# Antibody Fv design against a Frankiaceae NUDIX protein

Target, a NUDIX domain-containing protein from Frankiaceae: MFLLRWPASEARWVLELVRRPGEARWTLPGGHVKPDENPAQAVLRTVREETGYSAVLVAPPHQVPVPAGFGIGRQKAIQVPWWIVQEPVAGDRQPGPHIHVDYLYVGLIDVGCPVTRTGPRPVFRWVGVDDLPGLDLLDGTRLLATDILDRAAAGHLVPRPARSGRRDEPDPGRRPASRP

Starting Fv, with the heavy chain (HC) and light chain (LC) each numbered sequentially: VH: QVQLTESGPGLVAPSQSLSITCTVSGFSLTDYDVHWVRQPPGKGLEWLVVIEDDGNTHYNSALKSRLSISKDNSKSQVFLKMNSLQTDDTAMYYCARENVQFYWGQGTTLTVSS VL: DIELTQSPATLSVTPGDSVSLSCRASQSIGIHLHWYQQKSHESPRLLIKYYTVLDSGIPSRFSGSGSGTDFTLSINSVETEDFGMYFCQQAADVPITFGGGTKLEIK

Here is the predicted structure of the unmutated complex.
Amino acid sequence: MFLLRWPASEARWVLELVRRPGEARWTLPGGHVKPDENPAQAVLRTVREETGYSAVLVAPPHQVPVPAGFGIGRQKAIQVPWWIVQEPVAGDRQPGPHIHVDYLYVGLIDVGCPVTRTGPRPVFRWVGVDDLPGLDLLDGTRLLATDILDRAAAGHLVPRPARSGRRDEPDPGRRPASRP
Amino acid sequence: QVQLTESGPGLVAPSQSLSITCTVSGFSLTDYDVHWVRQPPGKGLEWLVVIEDDGNTHYNSALKSRLSISKDNSKSQVFLKMNSLQTDDTAMYYCARENVQFYWGQGTTLTVSS
Amino acid sequence: DIELTQSPATLSVTPGDSVSLSCRASQSIGIHLHWYQQKSHESPRLLIKYYTVLDSGIPSRFSGSGSGTDFTLSINSVETEDFGMYFCQQAADVPITFGGGTKLEIK
Repeated sequence: MFLLRWPASEARWVLELVRRPGEARWTLPGGHVKPDENPAQAVLRTVREETGYSAVLVAPPHQVPVPAGFGIGRQKAIQVPWWIVQEPVAGDRQPGPHIHVDYLYVGLIDVGCPVTRTGPRPVFRWVGVDDLPGLDLLDGTRLLATDILDRAAAGHLVPRPARSGRRDEPDPGRRPASRP
Repeated sequence: QVQLTESGPGLVAPSQSLSITCTVSGFSLTDYDVHWVRQPPGKGLEWLVVIEDDGNTHYNSALKSRLSISKDNSKSQVFLKMNSLQTDDTAMYYCARENVQFYWGQGTTLTVSS
Repeated sequence: DIELTQSPATLSVTPGDSVSLSCRASQSIGIHLHWYQQKSHESPRLLIKYYTVLDSGIPSRFSGSGSGTDFTLSINSVETEDFGMYFCQQAADVPITFGGGTKLEIK
């Protein structure tokens, strides 16, 4: 997830990057989709578990509106990601490469909660658009993060109202003390 | 659970100084900004100051000459000081944690009266 | 400093009425407007964040709309528990500022 914050004292958009234990490169917070959850649920859960933040998802530009009446039955539309990308899995000895499909969401920071975790903690950093060239990032991540921060600065982010009293995230809790 | 609790003197004479303490639990002061806001009786909310997670401070310019804020991260305490009190400083004083929304303390009443 | 002007100052209604409260900023504040309810002798309660997103546990009769400088809080079919003060807050820049409030009272 591209997790966005607006610190009023700096009056600029920033997003959170993570550097996981044993890694030199900065990446986006997130994690894997579990069985029995959709990608929107997974990104909200995994970002909360990793960073301690809940988030309000932001719709991609020009998202096709769901026709009136679609949500009356058992089917429900979920928030679409801004991008769906694929990357190969490294180091697999079996025939045929494995491909990871990543669902890339944009979210506005919401309530902080505690992270109950054992073992080494990730390092977190809030970065603005001017910080991105100096960081060890994948080129694709830098490009997309730059695009999102530029769109935010232009006032093009539209918050999603909460669905009919239901949210895809559990109750908030305390943040870990190790946050950057 | 997040809690903020204000404690102060209650009644202070004009021209004296105020010291109010905000004691926090359920979060770390190294992770969150804390604000002070006051509300005179029957009136609106007035923002006073913020102390950020990194210790940087920003003051309401109209009150800056009379205000100071500090914190002790290890004691989970934020301290507000205000000098040269006047009767129009009578208000409810709140501390609040910011992330997007304010988590408000219960407030402490200050009355400035001779 | 960013000034927030709320109108009306007082709104007298009967339960079941639908109402709209206005908040106007002296300059564009983007999406960084929040709405609070405050009842007598209580701390403010967050209703709406990012001008349109209901906070968790807030009834769906509350809604927020607007753009950059002009924002509206709407209550569809006012209930007796909705009477009290309503404040808007901007968090786009320091100093953080609040509107003067709208009192929602029983007619």

All structures and effects on binding were computed rather than measured.

Mutant 1. Swapping HC asparagine 99 to serine, LC lysine 49 to valine and LC alanine 92 to proline made predicted binding far weaker than for the starting design, which remained the reference. HC Asn99 had rested against target Tyr53 and Ile109, LC Lys49 had formed a salt bridge with target Asp110, and the LC Ala92 backbone had hydrogen-bonded to target Trp6. The mutant could not be placed reliably. Losing the charge pair was a plausible cause, though no swap was tested alone.

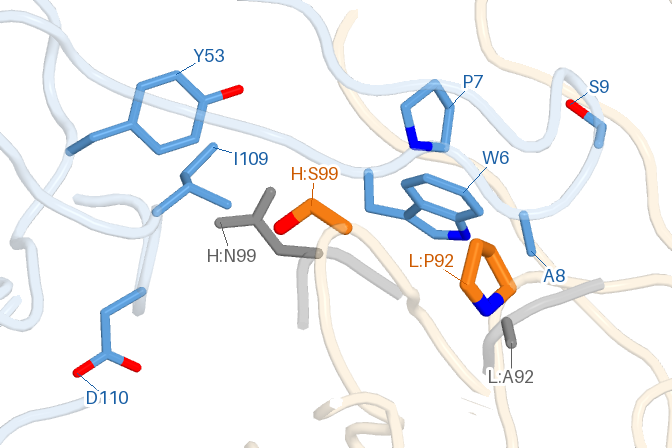
LC alanine 92 to proline and HC asparagine 99 to serine, overlaid on the reference pose near target Trp6, Tyr53 and Ile109, with old side chains gray, new ones orange and target residues blue. Each close-up shows one of several predicted models, with close polar atoms joined by dashes; the text follows the consensus of the predictions, so the two can differ.

Mutant 2. HC phenylalanine 27 to leucine, LC tyrosine 51 to phenylalanine and LC threonine 52 to isoleucine together scored far below the reference. LC Tyr51 and Thr52 had both leaned on target Pro159, whereas HC Phe27 had no lasting contact. No dependable pose emerged, so crowding near the target proline or a disturbed HC loop could only be guessed at.

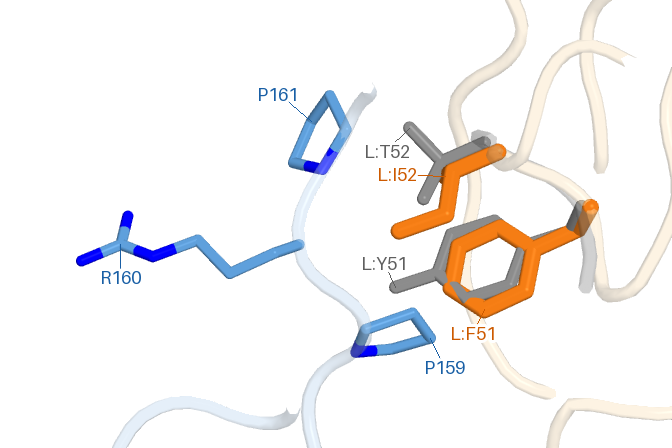
LC threonine 52 to isoleucine and tyrosine 51 to phenylalanine, overlaid on the reference pose beside target Pro159 to Pro161.

Mutant 3. HC tyrosine 103 to arginine with LC threonine 52 to glycine left predicted affinity about level, and neither swap was kept. HC Arg103 made a salt bridge to target Asp110 where tyrosine had made no stable contact, while LC Gly52 let go of target Pro159. The gain and loss may have cancelled.

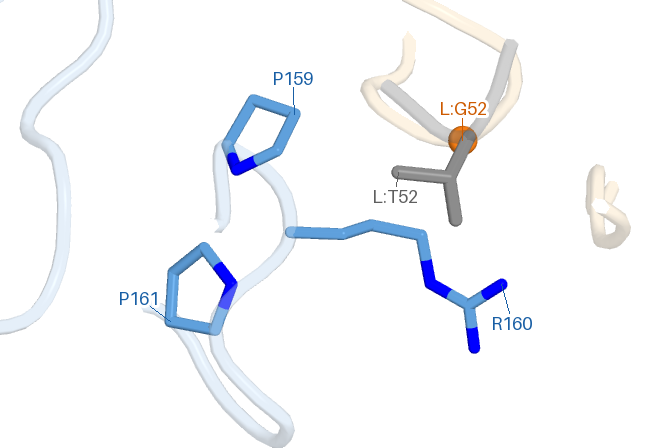
LC threonine 52 to glycine, with target Pro159, Arg160 and Pro161.

Mutant 4. With HC aspartate 31 changed to threonine and LC valine 94 to tryptophan, the Fv was predicted to bind far worse. LC Val94 had sat against target Ala8 and Ser9, and HC Asp31 had no persistent partner. The bulky indole may not have fitted beside this target loop, but the modelled complex was too uncertain to show it.

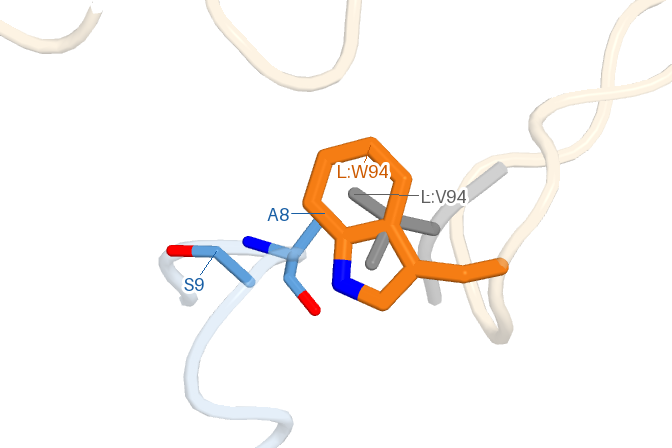
LC valine 94 to tryptophan, overlaid on the reference pose at target Ala8 and Ser9.

Mutant 5. HC tyrosine 32 to serine plus LC tyrosine 50 to threonine was predicted to destabilize the complex greatly. LC Tyr50 had covered target Val56, Leu108 and Pro159 and hydrogen-bonded to the target Ile109 backbone, while HC Tyr32 had only grazed the target. No clear binding mode remained. Threonine was probably too short to replace either the ring's packing or its hydrogen bond.

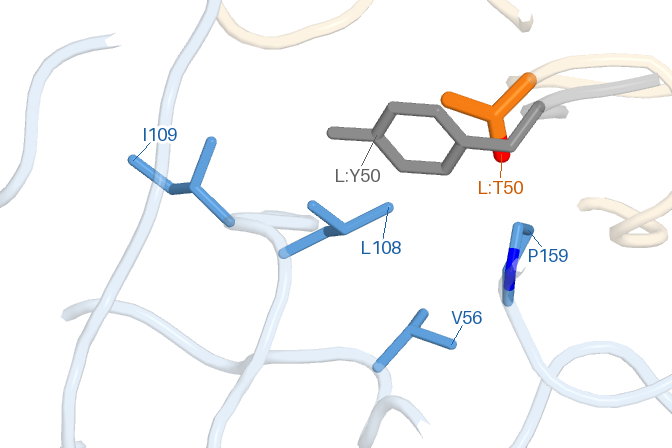
LC tyrosine 50 to threonine, with target Val56, Leu108, Ile109 and Pro159.

Mutant 6. The swaps were HC threonine 30 to serine, HC arginine 97 to threonine and LC isoleucine 31 to aspartate, and predicted affinity decreased sharply. LC Ile31 had nestled among target Trp13, Leu108 and Pro159, whereas the two HC residues had little or no contact. The pose was unresolved, but placing a carboxylate on that nonpolar patch would be expected to carry a high desolvation cost.

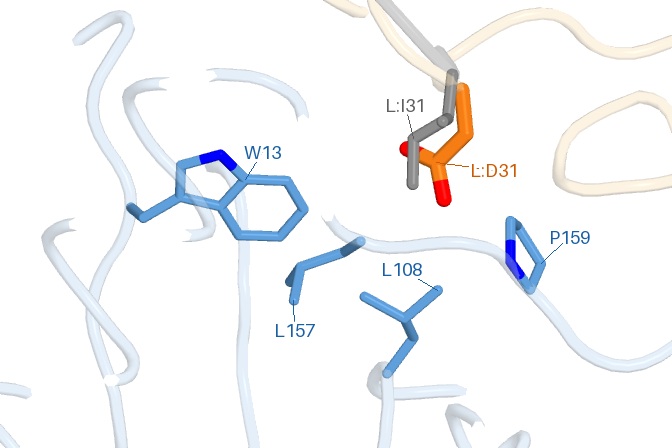
LC isoleucine 31 to aspartate, overlaid on the reference pose among target Trp13, Leu108, Leu157 and Pro159.

Mutant 7. LC alanine 91 to threonine with LC valine 94 to isoleucine scored above the reference and replaced it. The pose shifted, yet LC Thr91 still only brushed target Trp6 and Ala8, and LC Ile94 met target Ala8 and Ser9 as valine had. The slightly larger side chains may have fitted more snugly, but the contacts did not explain the gain.

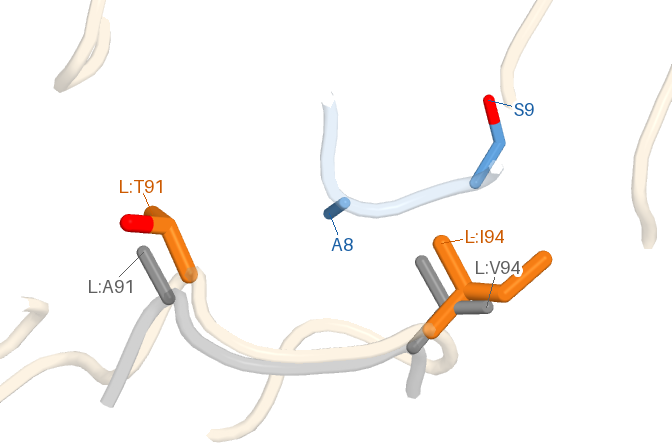
LC valine 94 to isoleucine and alanine 91 to threonine, with target Ala8 and Ser9.

Mutant 8. HC valine 100 to alanine, LC histidine 32 to leucine and LC alanine 92 to phenylalanine made predicted binding stronger, and all three were carried forward. LC Phe92 kept the backbone hydrogen bond to target Trp6 and added packing against it. LC Leu32 also lay against that tryptophan, though it lost histidine's contact with target Trp13. In the adjusted pose, HC Ala100 still met target Ile109 and HC Asn99 regained target Tyr53. A more hydrophobic surround for the indole may have helped, but no single swap could be credited.

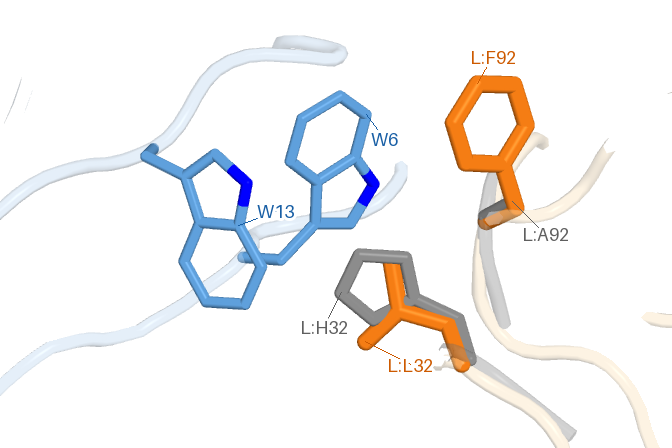
LC alanine 92 to phenylalanine and histidine 32 to leucine, with target Trp6 and Trp13.

Mutant 9. Changing LC leucine 32 to glutamate and LC tyrosine 50 to valine gave a large decrease in predicted affinity. No trustworthy pose was found. The first swap put a charge where leucine had touched target Trp6. The second removed the ring against target Leu108 and Pro159, along with the hydrogen bond to the target Ile109 backbone. Either could have been costly, and the second echoed mutant 5.

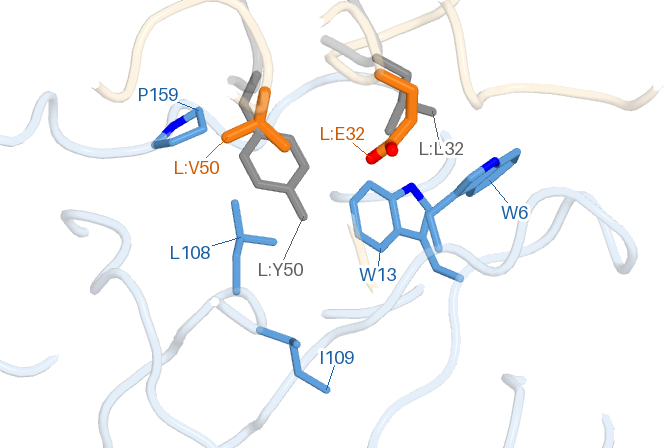
LC tyrosine 50 to valine and leucine 32 to glutamate, with target Trp6, Leu108, Ile109 and Pro159.

Mutant 10. An Fv carrying HC glutamate 52 to tyrosine, HC asparagine 99 to proline and LC aspartate 93 to asparagine was predicted to bind much worse. HC Glu52 had hydrogen-bonded to target Ser9, HC Asn99 had lain against target Tyr53, and LC Asp93 had skimmed target Ala8. Proline restricts the backbone and may have distorted the third HC binding loop, though there was no reliable structure to confirm it.

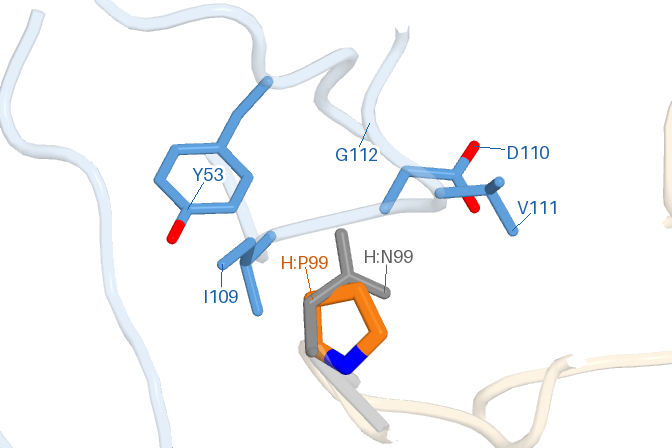
HC asparagine 99 to proline, overlaid on the reference pose near target Tyr53 and Ile109 to Gly112.

Mutant 11. HC aspartate 33 to tyrosine, HC glutamate 52 to leucine and HC glutamine 101 to serine were together predicted to stabilize the complex, and this mutant became the reference. HC Tyr33 traded aspartate's salt bridge with target Arg5 for packing across target Arg5, Pro7 and Glu10, plus a hydrogen bond to that glutamate. HC Leu52 lost the hydrogen bond to target Ser9, and HC Ser101 gave up only glancing contacts. As the pose moved, HC Glu98 took over the salt bridge to target Arg5, and HC Tyr32 and Arg97 settled against target Gly112. HC Asn99 left target Tyr53, and HC Ala100 left target Ile109. The new contacts apparently outweighed these losses, although the swaps were not separated.

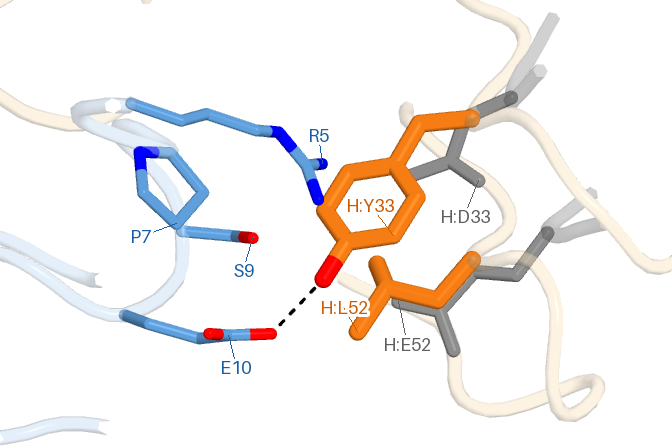
HC aspartate 33 to tyrosine and glutamate 52 to leucine, with target Arg5, Pro7, Ser9 and Glu10.

Mutant 12. HC valine 50 to glutamine, LC serine 28 to tyrosine and LC threonine 91 to isoleucine scored below the new reference. LC Ile91 gained a backbone hydrogen bond to target Trp6, while the other two new residues made only marginal contact. The Fv shifted, adding hydrogen bonds from HC Tyr32 and Asn99 to the target backbone. However, HC Tyr32 left target Tyr53, and the hydrogen bonds from HC Tyr33 to target Glu10 and HC Arg97 to target Gly112 broke. The cost may therefore have arisen away from the swapped sites.

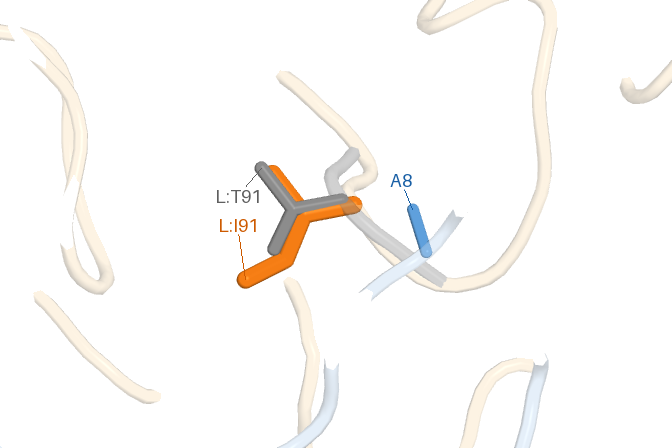
LC threonine 91 to isoleucine, with target Ala8.

Mutant 13. After swaps of HC aspartate 31 to serine, HC tyrosine 32 to asparagine and HC asparagine 99 to glutamine, predicted binding was weaker. In the reference, HC Asp31 had come to form a salt bridge with target Arg121, and HC Tyr32 lay against target Tyr53 and Gly112. Their smaller replacements lost these interactions, and HC Arg97 stopped packing against the target glycine. HC Gln99 kept asparagine's contact with target Val111, so the first two swaps seemed the likelier cause.

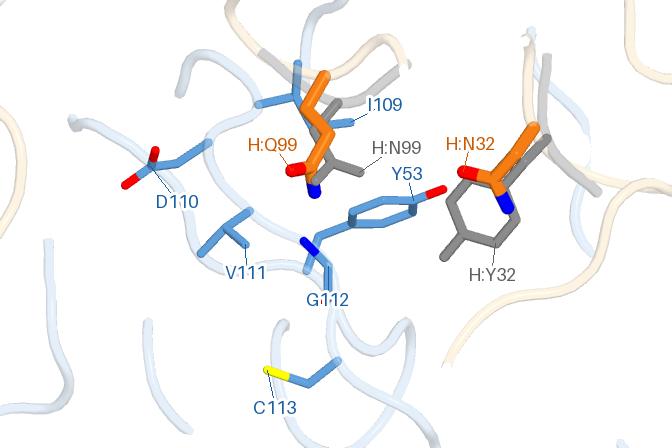
HC asparagine 99 to glutamine and tyrosine 32 to asparagine, with target Tyr53, Val111 and Gly112.

Mutant 14. HC tyrosine 33 to tryptophan, paired with LC glutamine 27 to leucine, decreased predicted affinity steeply. LC position 27 had no regular contact before or after. HC Trp33 still covered target Arg5 and Pro7 but lost both the packing and the hydrogen bond with target Glu10. Also gone were the HC Glu98 salt bridge to target Arg5, the HC Arg97 hydrogen bond to target Gly112 and the HC Ala100 packing against target Asp110. This suggested that tyrosine's size and hydroxyl mattered, beyond its being aromatic.

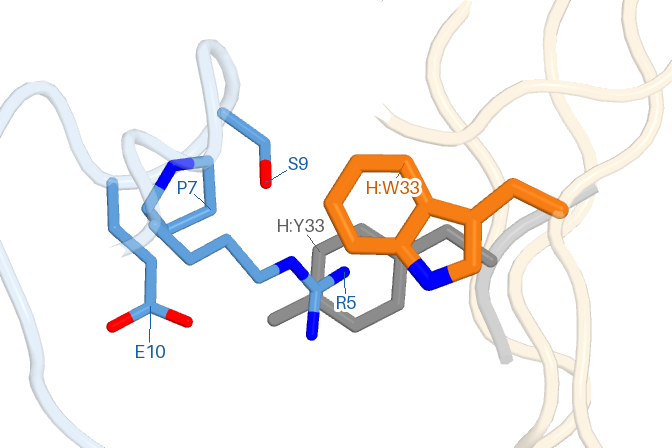
HC tyrosine 33 to tryptophan, with target Arg5, Pro7, Ser9 and Glu10.

Mutant 15. With HC tyrosine 33 swapped to arginine and LC isoleucine 31 to valine, the Fv was predicted to bind worse. In an altered pose, HC Arg33 formed a salt bridge with target Glu10 and a hydrogen bond to target Ser9, but it lost the ring's packing and brought positive charge close to target Arg5. The shorter LC Val31 no longer reached target Leu108, although LC Leu32 picked up target Trp13. Repulsion and reduced packing probably outweighed the gains.

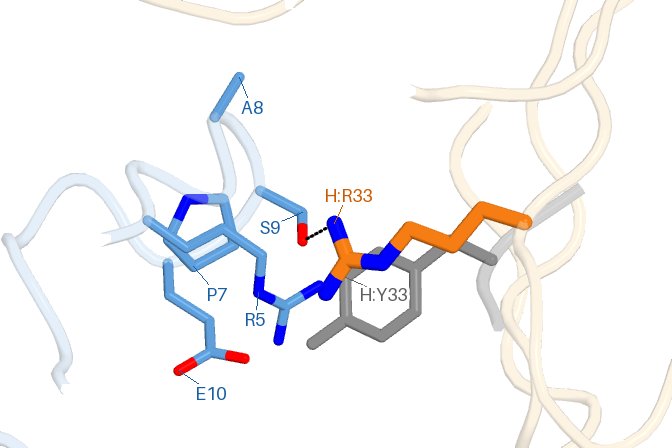
HC tyrosine 33 to arginine, with target Arg5, Pro7, Ser9 and Glu10.

Mutant 16. Combining HC tyrosine 33 to asparagine, HC asparagine 99 to isoleucine and LC phenylalanine 92 to proline was predicted to destabilize the complex severely. HC Asn33 hardly reached the target. HC Ile99 moved from target Val111 onto target Arg5, Tyr53 and Ile109, and LC Pro92 kept both the packing and the backbone hydrogen bond with target Trp6. The rearranged complex gained some packing elsewhere, but HC Tyr32 and Arg97 lost their hold on target Gly112. Extra nonpolar contact apparently could not make up for that loss and the missing tyrosine.

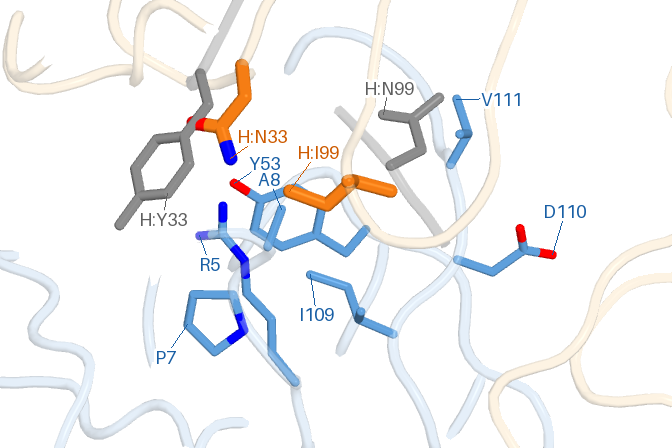
HC asparagine 99 to isoleucine and tyrosine 33 to asparagine, with target Arg5, Pro7, Tyr53 and Ile109.

The best design was mutant 11, which also carried the swaps of mutants 7 and 8. It was predicted to bind far better than the starting Fv, and its interface was modelled with confidence.

Final sequence: VH: QVQLTESGPGLVAPSQSLSITCTVSGFSLTDYYVHWVRQPPGKGLEWLVVILDDGNTHYNSALKSRLSISKDNSKSQVFLKMNSLQTDDTAMYYCARENASFYWGQGTTLTVSS VL: DIELTQSPATLSVTPGDSVSLSCRASQSIGILLHWYQQKSHESPRLLIKYYTVLDSGIPSRFSGSGSGTDFTLSINSVETEDFGMYFCQQTFDIPITFGGGTKLEIK

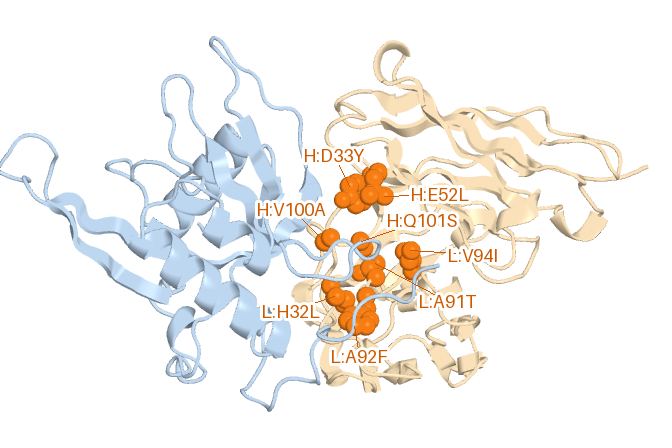
The whole final complex, with the target pale blue, the Fv pale orange and side chains that differ from the start as orange spheres.

On the LC, the predictions favored nonpolar side chains against the target's hydrophobic surface. LC Ile31 and Tyr50 covered target Leu108 and Pro159, with the tyrosine also bonding to the target Ile109 backbone. LC Leu32 and Phe92 met target Trp6, and a medium-sized aliphatic residue at LC 94 suited target Ala8 and Ser9.

On the HC, they most clearly favored tyrosine at 33, which combined packing against target Arg5 and Pro7 with a hydrogen bond to target Glu10. HC Tyr32 and Arg97 held target Gly112. Salt bridges joined HC Glu98 to target Arg5, HC Asp31 to target Arg121 and LC Lys49 to target Asp110.

The predictions disfavored acidic residues at LC 31 or 32, small replacements for LC Tyr50, tryptophan at LC 94, proline at HC 99, and tryptophan, arginine or asparagine at HC 33. Because every mutant combined swaps, each of these preferences remained an inference.